A binder for this site on Pirin, from Micrococcaceae, has to cover hydrophobic side chains spread across helices, loops and strands while accommodating the charged residues around them. Burying a leucine is generally favorable, but burying a charge without a partner is costly, and here the two kinds of residue lie close together. Every structure and every statement about binding below comes from computational prediction, not measurement.

The target sequence is: MTTAAEDPARLISSRQLQLLNVGSALELSPDGAASLNYSARLWAQLSLPYRDPGNVPEWIRRNNSITLSITPGMATARDGSRRPVYPFGVIPRYLMTWMTTEAVRTQSRHLHLGRSLATFLRGLGMNSSGASSSRVLDQLHRLAVANMNIEDLRDRGDRWGLAGVNFNVASRYELWFSKDTTKAPDDILGSTITLSEDFYRSVLEAPVPLRPEALRALSGSPMRLDLYAWLVYRLKYLERPTTVSWAQLAGQFGADYKVRRQFKAAFEKNFREVLVLYPQAKTLVLGSGLRLMPSPAHIPDRKLRAI

The starting design, a 72-residue minibinder, is: DDDDDDDIFAKLFGGGYSKEDKIKALESKIKLREEQLKEYEKSGDEDNKLLAEETKLLIQAYKEILEKVKKQ

Folding the sequences together gives this model.
């Protein structure tokens, strides 16, 4: 009763092998706080839409007693027409990371897109074409006009209650678009965004440090980016083993999935890729959910002291 | 087989890694996982037993791939 299917090397996909090379480069990278990127703690607990929700009045995620809702802002097209829009996909995640990193580095909520953003996006493998710049500015516009609410439903025995926060990422923006989208524009250089004070303070209070090499390696999937930021944040504060059920994982990461089995398959595939880049993470994928255990930090505290 | 357009390392650095670089990466991962396995085997609790079983499989997989890379 010998089975040839017991080849252990088949447990490691071609994609995971490619990520091993990046993981080894991360281990050999020079130590330096200036090379770190950042995410807001809020983003690590939230998930923007993966795909365009379309013309719907709101987009909601629920996780236990917490509800995140996004209502669309009105975006103006070049012809003056206005339509409701949502941020979605990988680009608003890149923009959130760049804005958070720039805010931490400059200690300013007034951001100039300029060469800094162009350099950051090029490092993620985005080309500098007019079409790519137009997509970036479109998603930034969508993100800037989006309205966000987080609400916690509370029970105090003989009373029930609601505690919530409303916020926008940006309080002001000035965006310049090229009329000819086929040319490599300098238009990004003139654009600015001012972070809202509440968002800016949340970034400075608890930045989630991320490795730029890991962001580049995980690019192309909004779920992988969310899982990486979430795992780094979650394990930083985990004091005892816990199991996050599949229902809870679906509530946080599965909003765009209709079928639980499809979500689980996508989650497991993306999560194992994240683990190649964070091998110190002690996790087990179980039938009941994801088991998380106290683990060594992804980024050692000595790198964080310079912040 | 995964899409070659998803070779993130080639996109970032303009080319693939040498055979020697791949060998070093695999040897580093094997060493890391062997150190983790020793730690997991110190405890008899259920979480560490499951971690140890997964880690043994990863070590064996990396060693098999390492031998294939050395023969290229």
């Amino acid at each position: 009763m010998t089975t040839a299917a017991e080849d252990p090397a088949r447990l490691i996909s071609s994609r995971q092998l490619q990520l091993l090379n990046v993981g080894s480069a991360l281990e050999l990278s020079p130590d330096g706080a200036a090379s770190l990127n950042y995410s807001a703690r809020l983003w690590a607990q939230l998930s923007l839409p993966y795909r365009d929700p379309g013309n719907v009045p709101e987009w909601i995620r629920r996780n236990n007693s917490i509800t995140l809702s996004i209502t669309p802002g009105m975006a103006t097209a070049r012809d003056g027409s206005r339509r409701p829009v949502y941020p979605f996909g990988v680009i608003p995640r890149y923009l959130m990371t760049w804005m958070t990193t720039e805010a931490v580095r400059t200690q300013s909520r007034h951001l100039h897109l300029g060469r800094s953003l162009a350099t950051f996006l090029r490092g993620l493998g985005m080309n500098s074409s007019g079409a790519s710049s137009s997509r970036v500015l479109d998603q930034l516009h969508r993100l800037a006009v989006a309205n966000m609410n987080i609400e916690d439903l509370r029970d105090r025995g003989d009373r029930w209650g609601l505690a919530g926060v409303n916020f926008n990422v940006a309080s002001r923006y000035e965006l310049w678009f090229s009329k000819d989208t086929t040319k490599a524009p300098d238009d990004i250089l003139g654009s600015t965004i001012t972070l809202s004070e509440d968002f800016y303070r949340s970034v400075l209070e608890a930045p989630v440090p991320l490795r730029p090499e890991a962001l580049r390696a995980l690019s192309g999937s909004p779920m992988r980016l969310d899982l990486y930021a979430w795992l780094v944040y979650r394990l930083k504060y985990l004091e005892r083993p816990t199991t996050v059920s599949w229902a809870q994982l679906a509530g946080q990461f599965g909003a765009d999935y209709k079928v639980r089995r499809q979500f689980k398959a996508a989650f497991e595939k993306n999560f194992r890729e994240v683990l190649v880049l964070y091998p110190q993470a002690k996790t087990l994928v179980l039938g009941s959910g994801l088991r998380l255990m106290p683990s060594p930090a992804h980024i050692p505290d000595r790198k964080l002291r310079a912040i | 087989d995964d899409d070659d357009d998803d070779d993130i390392f080639a996109k970032l650095f303009g080319g693939g890694y040498s055979k020697e670089d791949k060998i070093k990466a695999l040897e580093s991962k094997i060493k890391l996982r062997e150190e983790q396995l020793k730690e997991y085997e110190k405890s008899g609790d259920e979480d560490n037993k499951l971690l140890a079983e997964e880690t043994k499989l990863l070590i064996q997989a990396y060693k098999e791939i390492l031998e294939k890379v050395k023969k290229q």

The binder has an acidic N-terminal loop followed by two helices. Helix 1 runs past target L20, P279 and K282. Helix 2 reaches from target L284, R291 and M293 to a patch around target P8 and I12. Substitutions always refer to the binder, and each variant is made from and compared with the current lead, which at first is the starting design.

I8V+E64D is expected to leave affinity about the same. In the binder's loop, I8 rests against target A217, whereas the smaller valine finds no steady partner. On helix 2, E64 touches target P8 and lies near the like-charged target D7; aspartate gives up the first contact and keeps the unfavorable neighbor. Binder F9 also loses target N21 and A25, while binder R33 gains a hydrogen bond to the backbone of target P279. The gains and losses may offset each other, and neither substitution is kept.

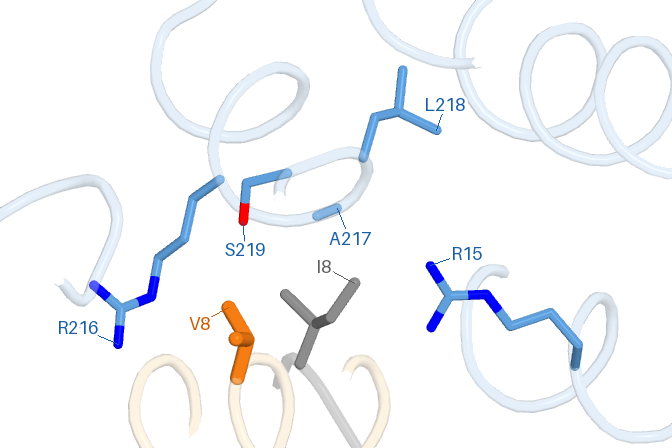
Binder I8V near target R216, A217 and S219, with the old side chain in gray, the new one in orange and target residues in blue. Here and below, any dashes link polar atoms that lie close in one sampled model; the text follows the consensus of the predictions, so the two can differ.

D6S+L50F is expected to reduce affinity greatly. Binder D6 only grazes target Q18, but L50, on helix 2, packs against the target's strand residue L284. The variant has no reliably predicted binding mode, so its new contacts cannot be read. A rigid aromatic ring may fit poorly where leucine meets leucine, although the pair does not separate that effect from the loss of D6.

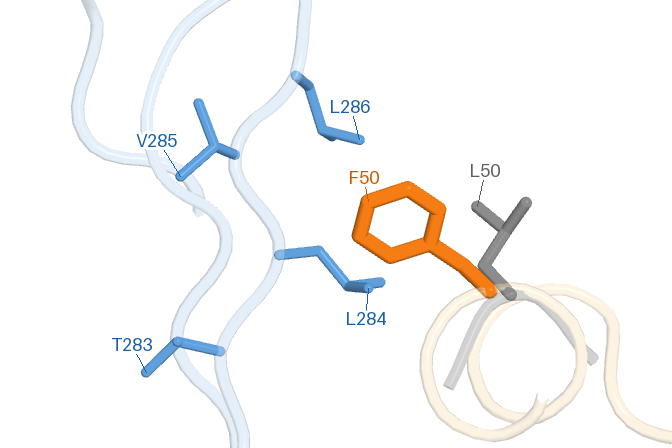
Binder L50F, laid onto the earlier design's pose, beside target T283, L284 and L286.

With D47Y alone, a large drop in affinity is expected. Binder D47, on helix 2, forms a salt bridge with target R291 and lies against target M293. With tyrosine, the binder no longer docks with confidence. Tyrosine removes the negative charge and adds considerable bulk, and either could disturb this end of the interface.

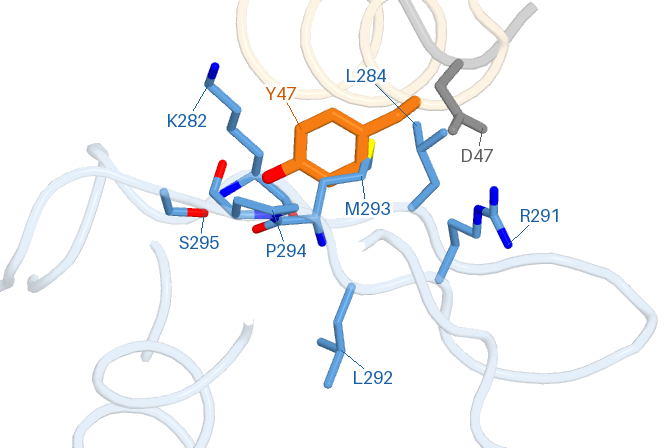
Binder D47Y, laid onto the earlier design's pose, near target R291 and M293.

Y17N+Y62W is also expected to reduce affinity sharply. The binder's loop residue Y17 packs against target N21, which the shorter asparagine hardly reaches. On helix 2, tryptophan contacts target I12 and L20 just as Y62 does. Elsewhere, binder I8 loses target A217 and binder F9 loses target A25. Looser loop packing or strain from the larger ring might be responsible, but the contacts do not clearly explain so large an effect.

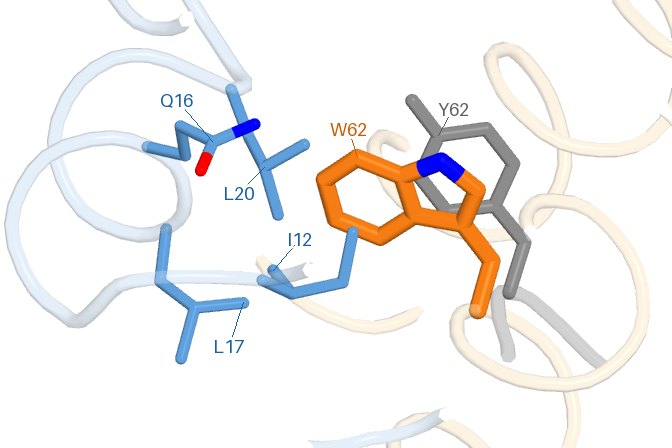
Binder Y62W among target I12, L17 and L20.

For Y17H, affinity is expected to be essentially unchanged. Histidine keeps a ring against target N21 and adds a hydrogen bond to it. However, the pose shifts, binder I8 loses target A217, and binder F9 loses target N21 and A25. Position 17 therefore seems to tolerate another ring, but a new hydrogen bond need not bring a net gain. The starting design remains the current lead.

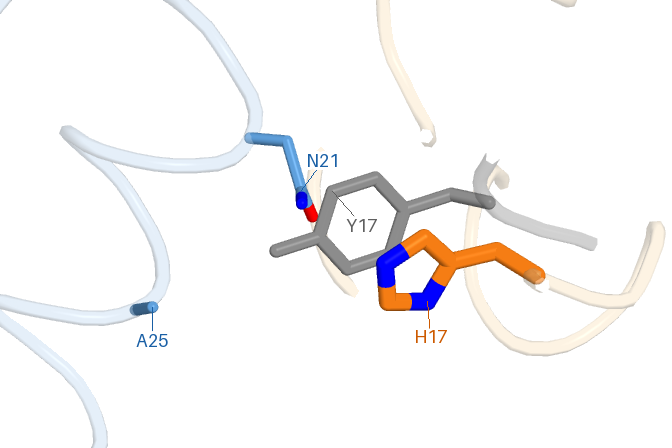
Binder Y17H next to target N21 and A25.

L51K+E54K is expected to reduce affinity by a wide margin. On helix 2, L51 nestles among target K282, L284 and M293, and E54 also leans on target L284. No dependable pose emerges with the lysines. They would bring positive charge to a partly hydrophobic surface that already carries target K282 and R291, a plausible mismatch, though their separate effects are unknown.

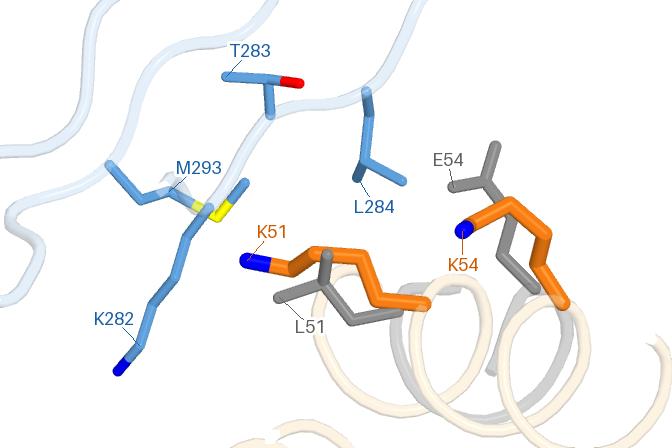
Binder L51K+E54K, laid onto the earlier design's pose, facing target K282, L284 and M293.

A large reduction in affinity is likewise expected from E54S+A61M. Serine shortens the side chain that reaches target L284, while methionine lengthens one that sits against target P8 and I12. The prediction cannot settle on a placement for this binder. Lost packing at binder position 54, crowding at 61, or both could be the cause.

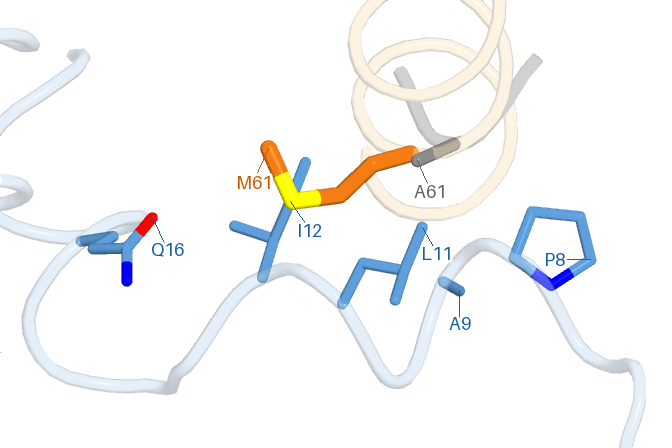
Binder A61M, laid onto the earlier design's pose, near target P8, L11 and I12.

K29M+Q36M, both on helix 1, is expected to reduce affinity substantially. Binder K29 lies against target L20 and forms a salt bridge with target E27, and binder Q36 donates a hydrogen bond to the backbone of target P279. Methionine can replace neither polar interaction, and the complex is no longer predicted with confidence. This variant alone cannot show which loss matters.

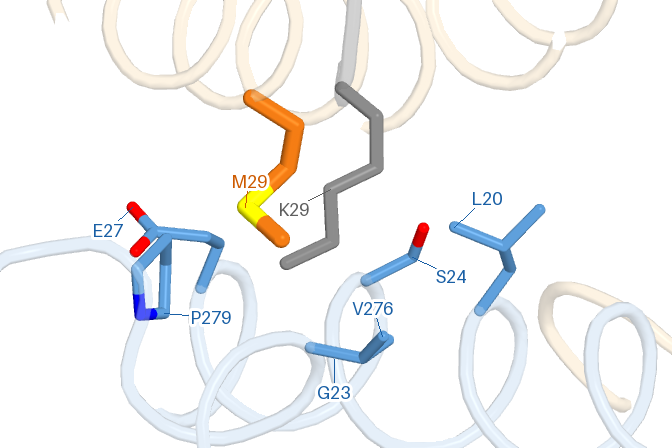
Binder K29M near target L20, E27 and P279.

For D7R+A61K, the expectation is much lower affinity. The binder's D7 has no steady contact with the target in the current lead, whereas A61 fits against target P8 and I12. The variant yields no trustworthy pose. Position 61 is the more natural suspect because it lies in the interface, but reversing a charge in the loop could also matter.

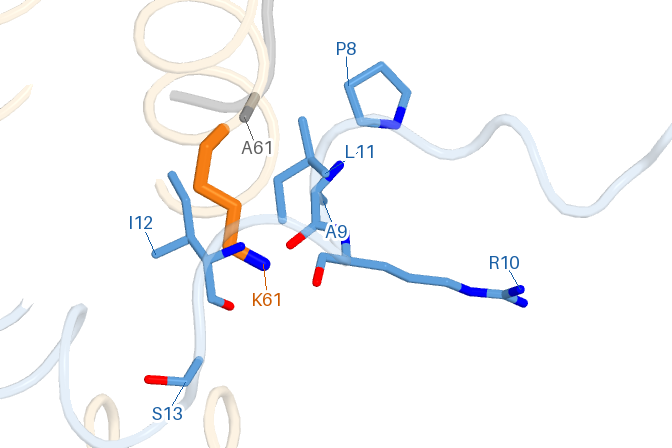
Binder A61K, laid onto the earlier design's pose, beside target P8, L11 and I12.

A61K by itself is expected to reduce affinity severely, again with no well-defined complex. This substitution is thus sufficient without D7R. Alanine's methyl group probably lets helix 2 approach target P8 and I12 closely, leaving little room for a long, charged side chain. A shortage of space would also fit the earlier variant containing A61M.

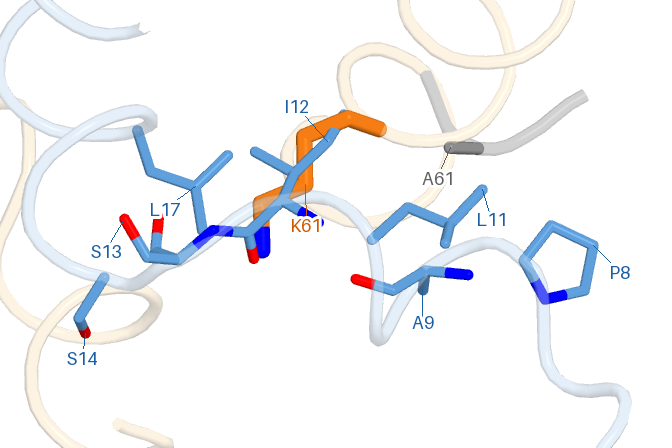
Binder A61K, laid onto the earlier design's pose, with target P8, A9, I12 and L17.

K29M on its own is expected to enhance affinity. Methionine gives up lysine's salt bridge with target E27, keeps the contact with target L20 and also reaches target P279. Binder R33 now packs on that proline and hydrogen-bonds to its backbone, and binder A25 meets target N21. Binder S28 loses its hydrogen bond to target E27, and binder F9 loses target A25.

A flexible, nonpolar side chain seems to suit the space between the target's leucine and proline better than a charged one, perhaps because an exposed salt bridge is worth little in water. The result also points to Q36M as the damaging part of K29M+Q36M, at least in that combination. The K29M design becomes the current lead.

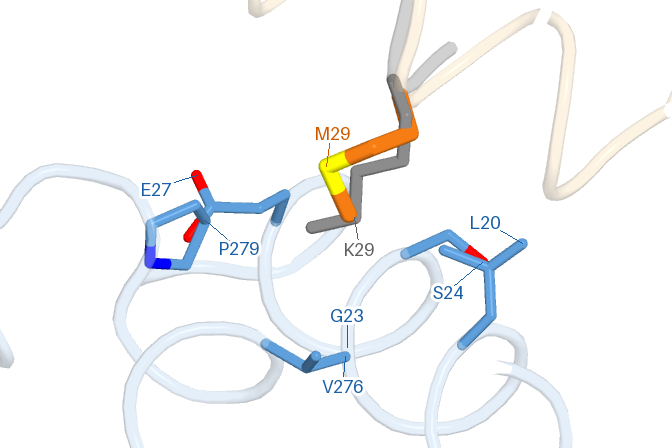
Binder K29M with target L20, S24, E27 and P279.

Adding L50Y is expected to reduce affinity greatly. The leucine's packing against target L284 gives way to an uncertain binding mode. Because this is a single substitution, it implicates binder position 50 directly, and together with the L50F pair it suggests that an aromatic ring does not fit here.

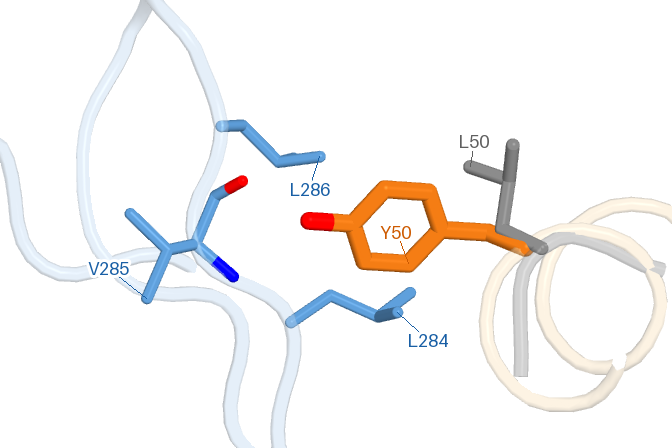
Binder L50Y, laid onto the earlier design's pose, beside target L284, V285 and L286.

L12Q+K24N is expected to enhance affinity. The binder's loop residue L12 packs against target R216, which glutamine only brushes, and position 24 on helix 1 has no steady target contact before or after. The gains appear elsewhere as the pose shifts. Binder D5 packs against target V90 and forms a salt bridge with target R135, and the backbone of binder D7 hydrogen-bonds to target N127, while binder A25 loses target N21.

Releasing the leucine may let the loop settle where its acidic residues find partners, but neither substitution is tested alone, so the credit belongs to the pair. Both join K29M in the current lead.

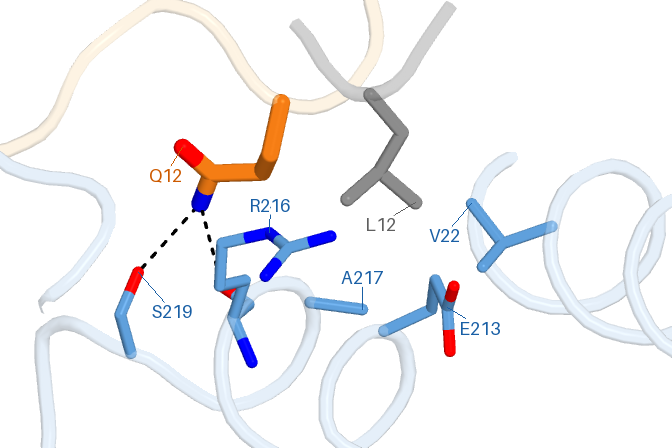
Binder L12Q near target V22, R216 and A217.

E64A is expected to make little difference to affinity. Alanine keeps the contact with target P8 and removes the negative charge near target D7, which now forms a salt bridge with binder K68. Binder L32 gains target E27 and binder L51 gains target K282, but binder A61 loses target P8. The apparent repulsion may cost little at a position accessible to water. The current lead keeps E64.

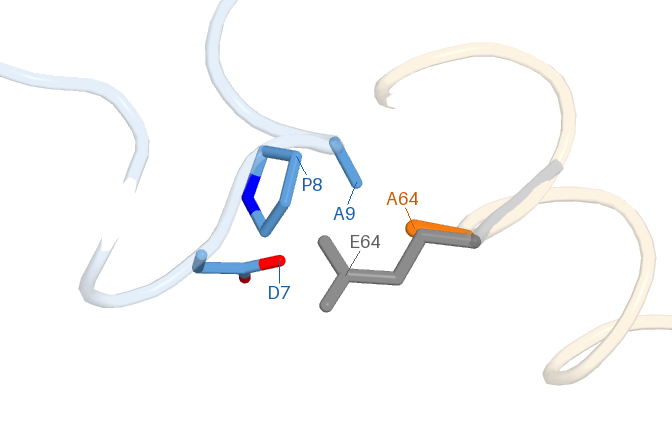
Binder E64A beside target D7, P8 and A9.

With L50E, a steep fall in affinity is expected. Glutamate puts a charge where leucine packs against target L284, and no convincing pose is found. Since the phenylalanine and tyrosine variants also fare badly, the likeliest reading is that this position needs both leucine's nonpolar character and its shape.

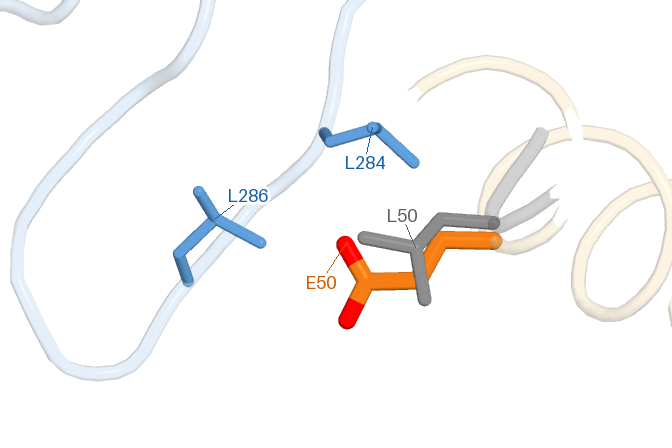
Binder L50E, laid onto the earlier design's pose, next to target L284 and L286.

The best design overall carries L12Q+K24N+K29M. It has a confidently predicted interface and is expected to have much higher affinity than the starting design.

Its sequence is: DDDDDDDIFAKQFGGGYSKEDKINALESMIKLREEQLKEYEKSGDEDNKLLAEETKLLIQAYKEILEKVKKQ

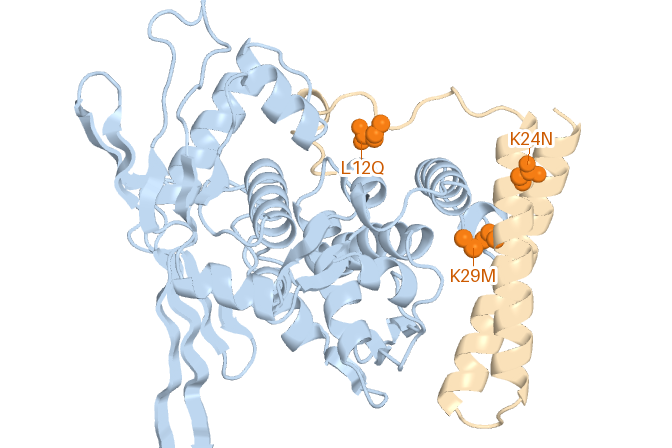
The whole final complex, with the target in pale blue, the binder in pale orange and the side chains that differ from the start as orange spheres.

On helix 2, the predictions favor keeping binder D47 opposite target R291, leucine at 50 against target L284, and a small alanine at 61 against target P8 and I12. Binder L51, Y62 and I65 supply further hydrophobic packing, though none is tested alone. On helix 1, they favor methionine at 29 between target L20 and P279, with Q36 retained to bond to that proline's backbone, which binder R33 also reaches.

In the loop, the predictions favor the arrangement that accompanies Q12 and N24. In the final model, binder D2 pairs with target R51, D3 with target R224, and D5 and D7 with target R135. Binder I8 packs against target I91 and M126, F9 against target V90 and Y94, and F13 against target V22 and A217. This suggests a need for acidic residues followed by hydrophobic anchors, although their individual contributions in this pose are untested.

Binder positions 17 and 64 allow some variation, with histidine and alanine respectively predicted to be neutral. The changes to avoid, according to the predictions, are tyrosine at 47, aromatic or acidic residues at 50, long side chains such as lysine at 61, lysines at 51 and 54 together, and probably the loss of the hydrogen-bonding amide at 36.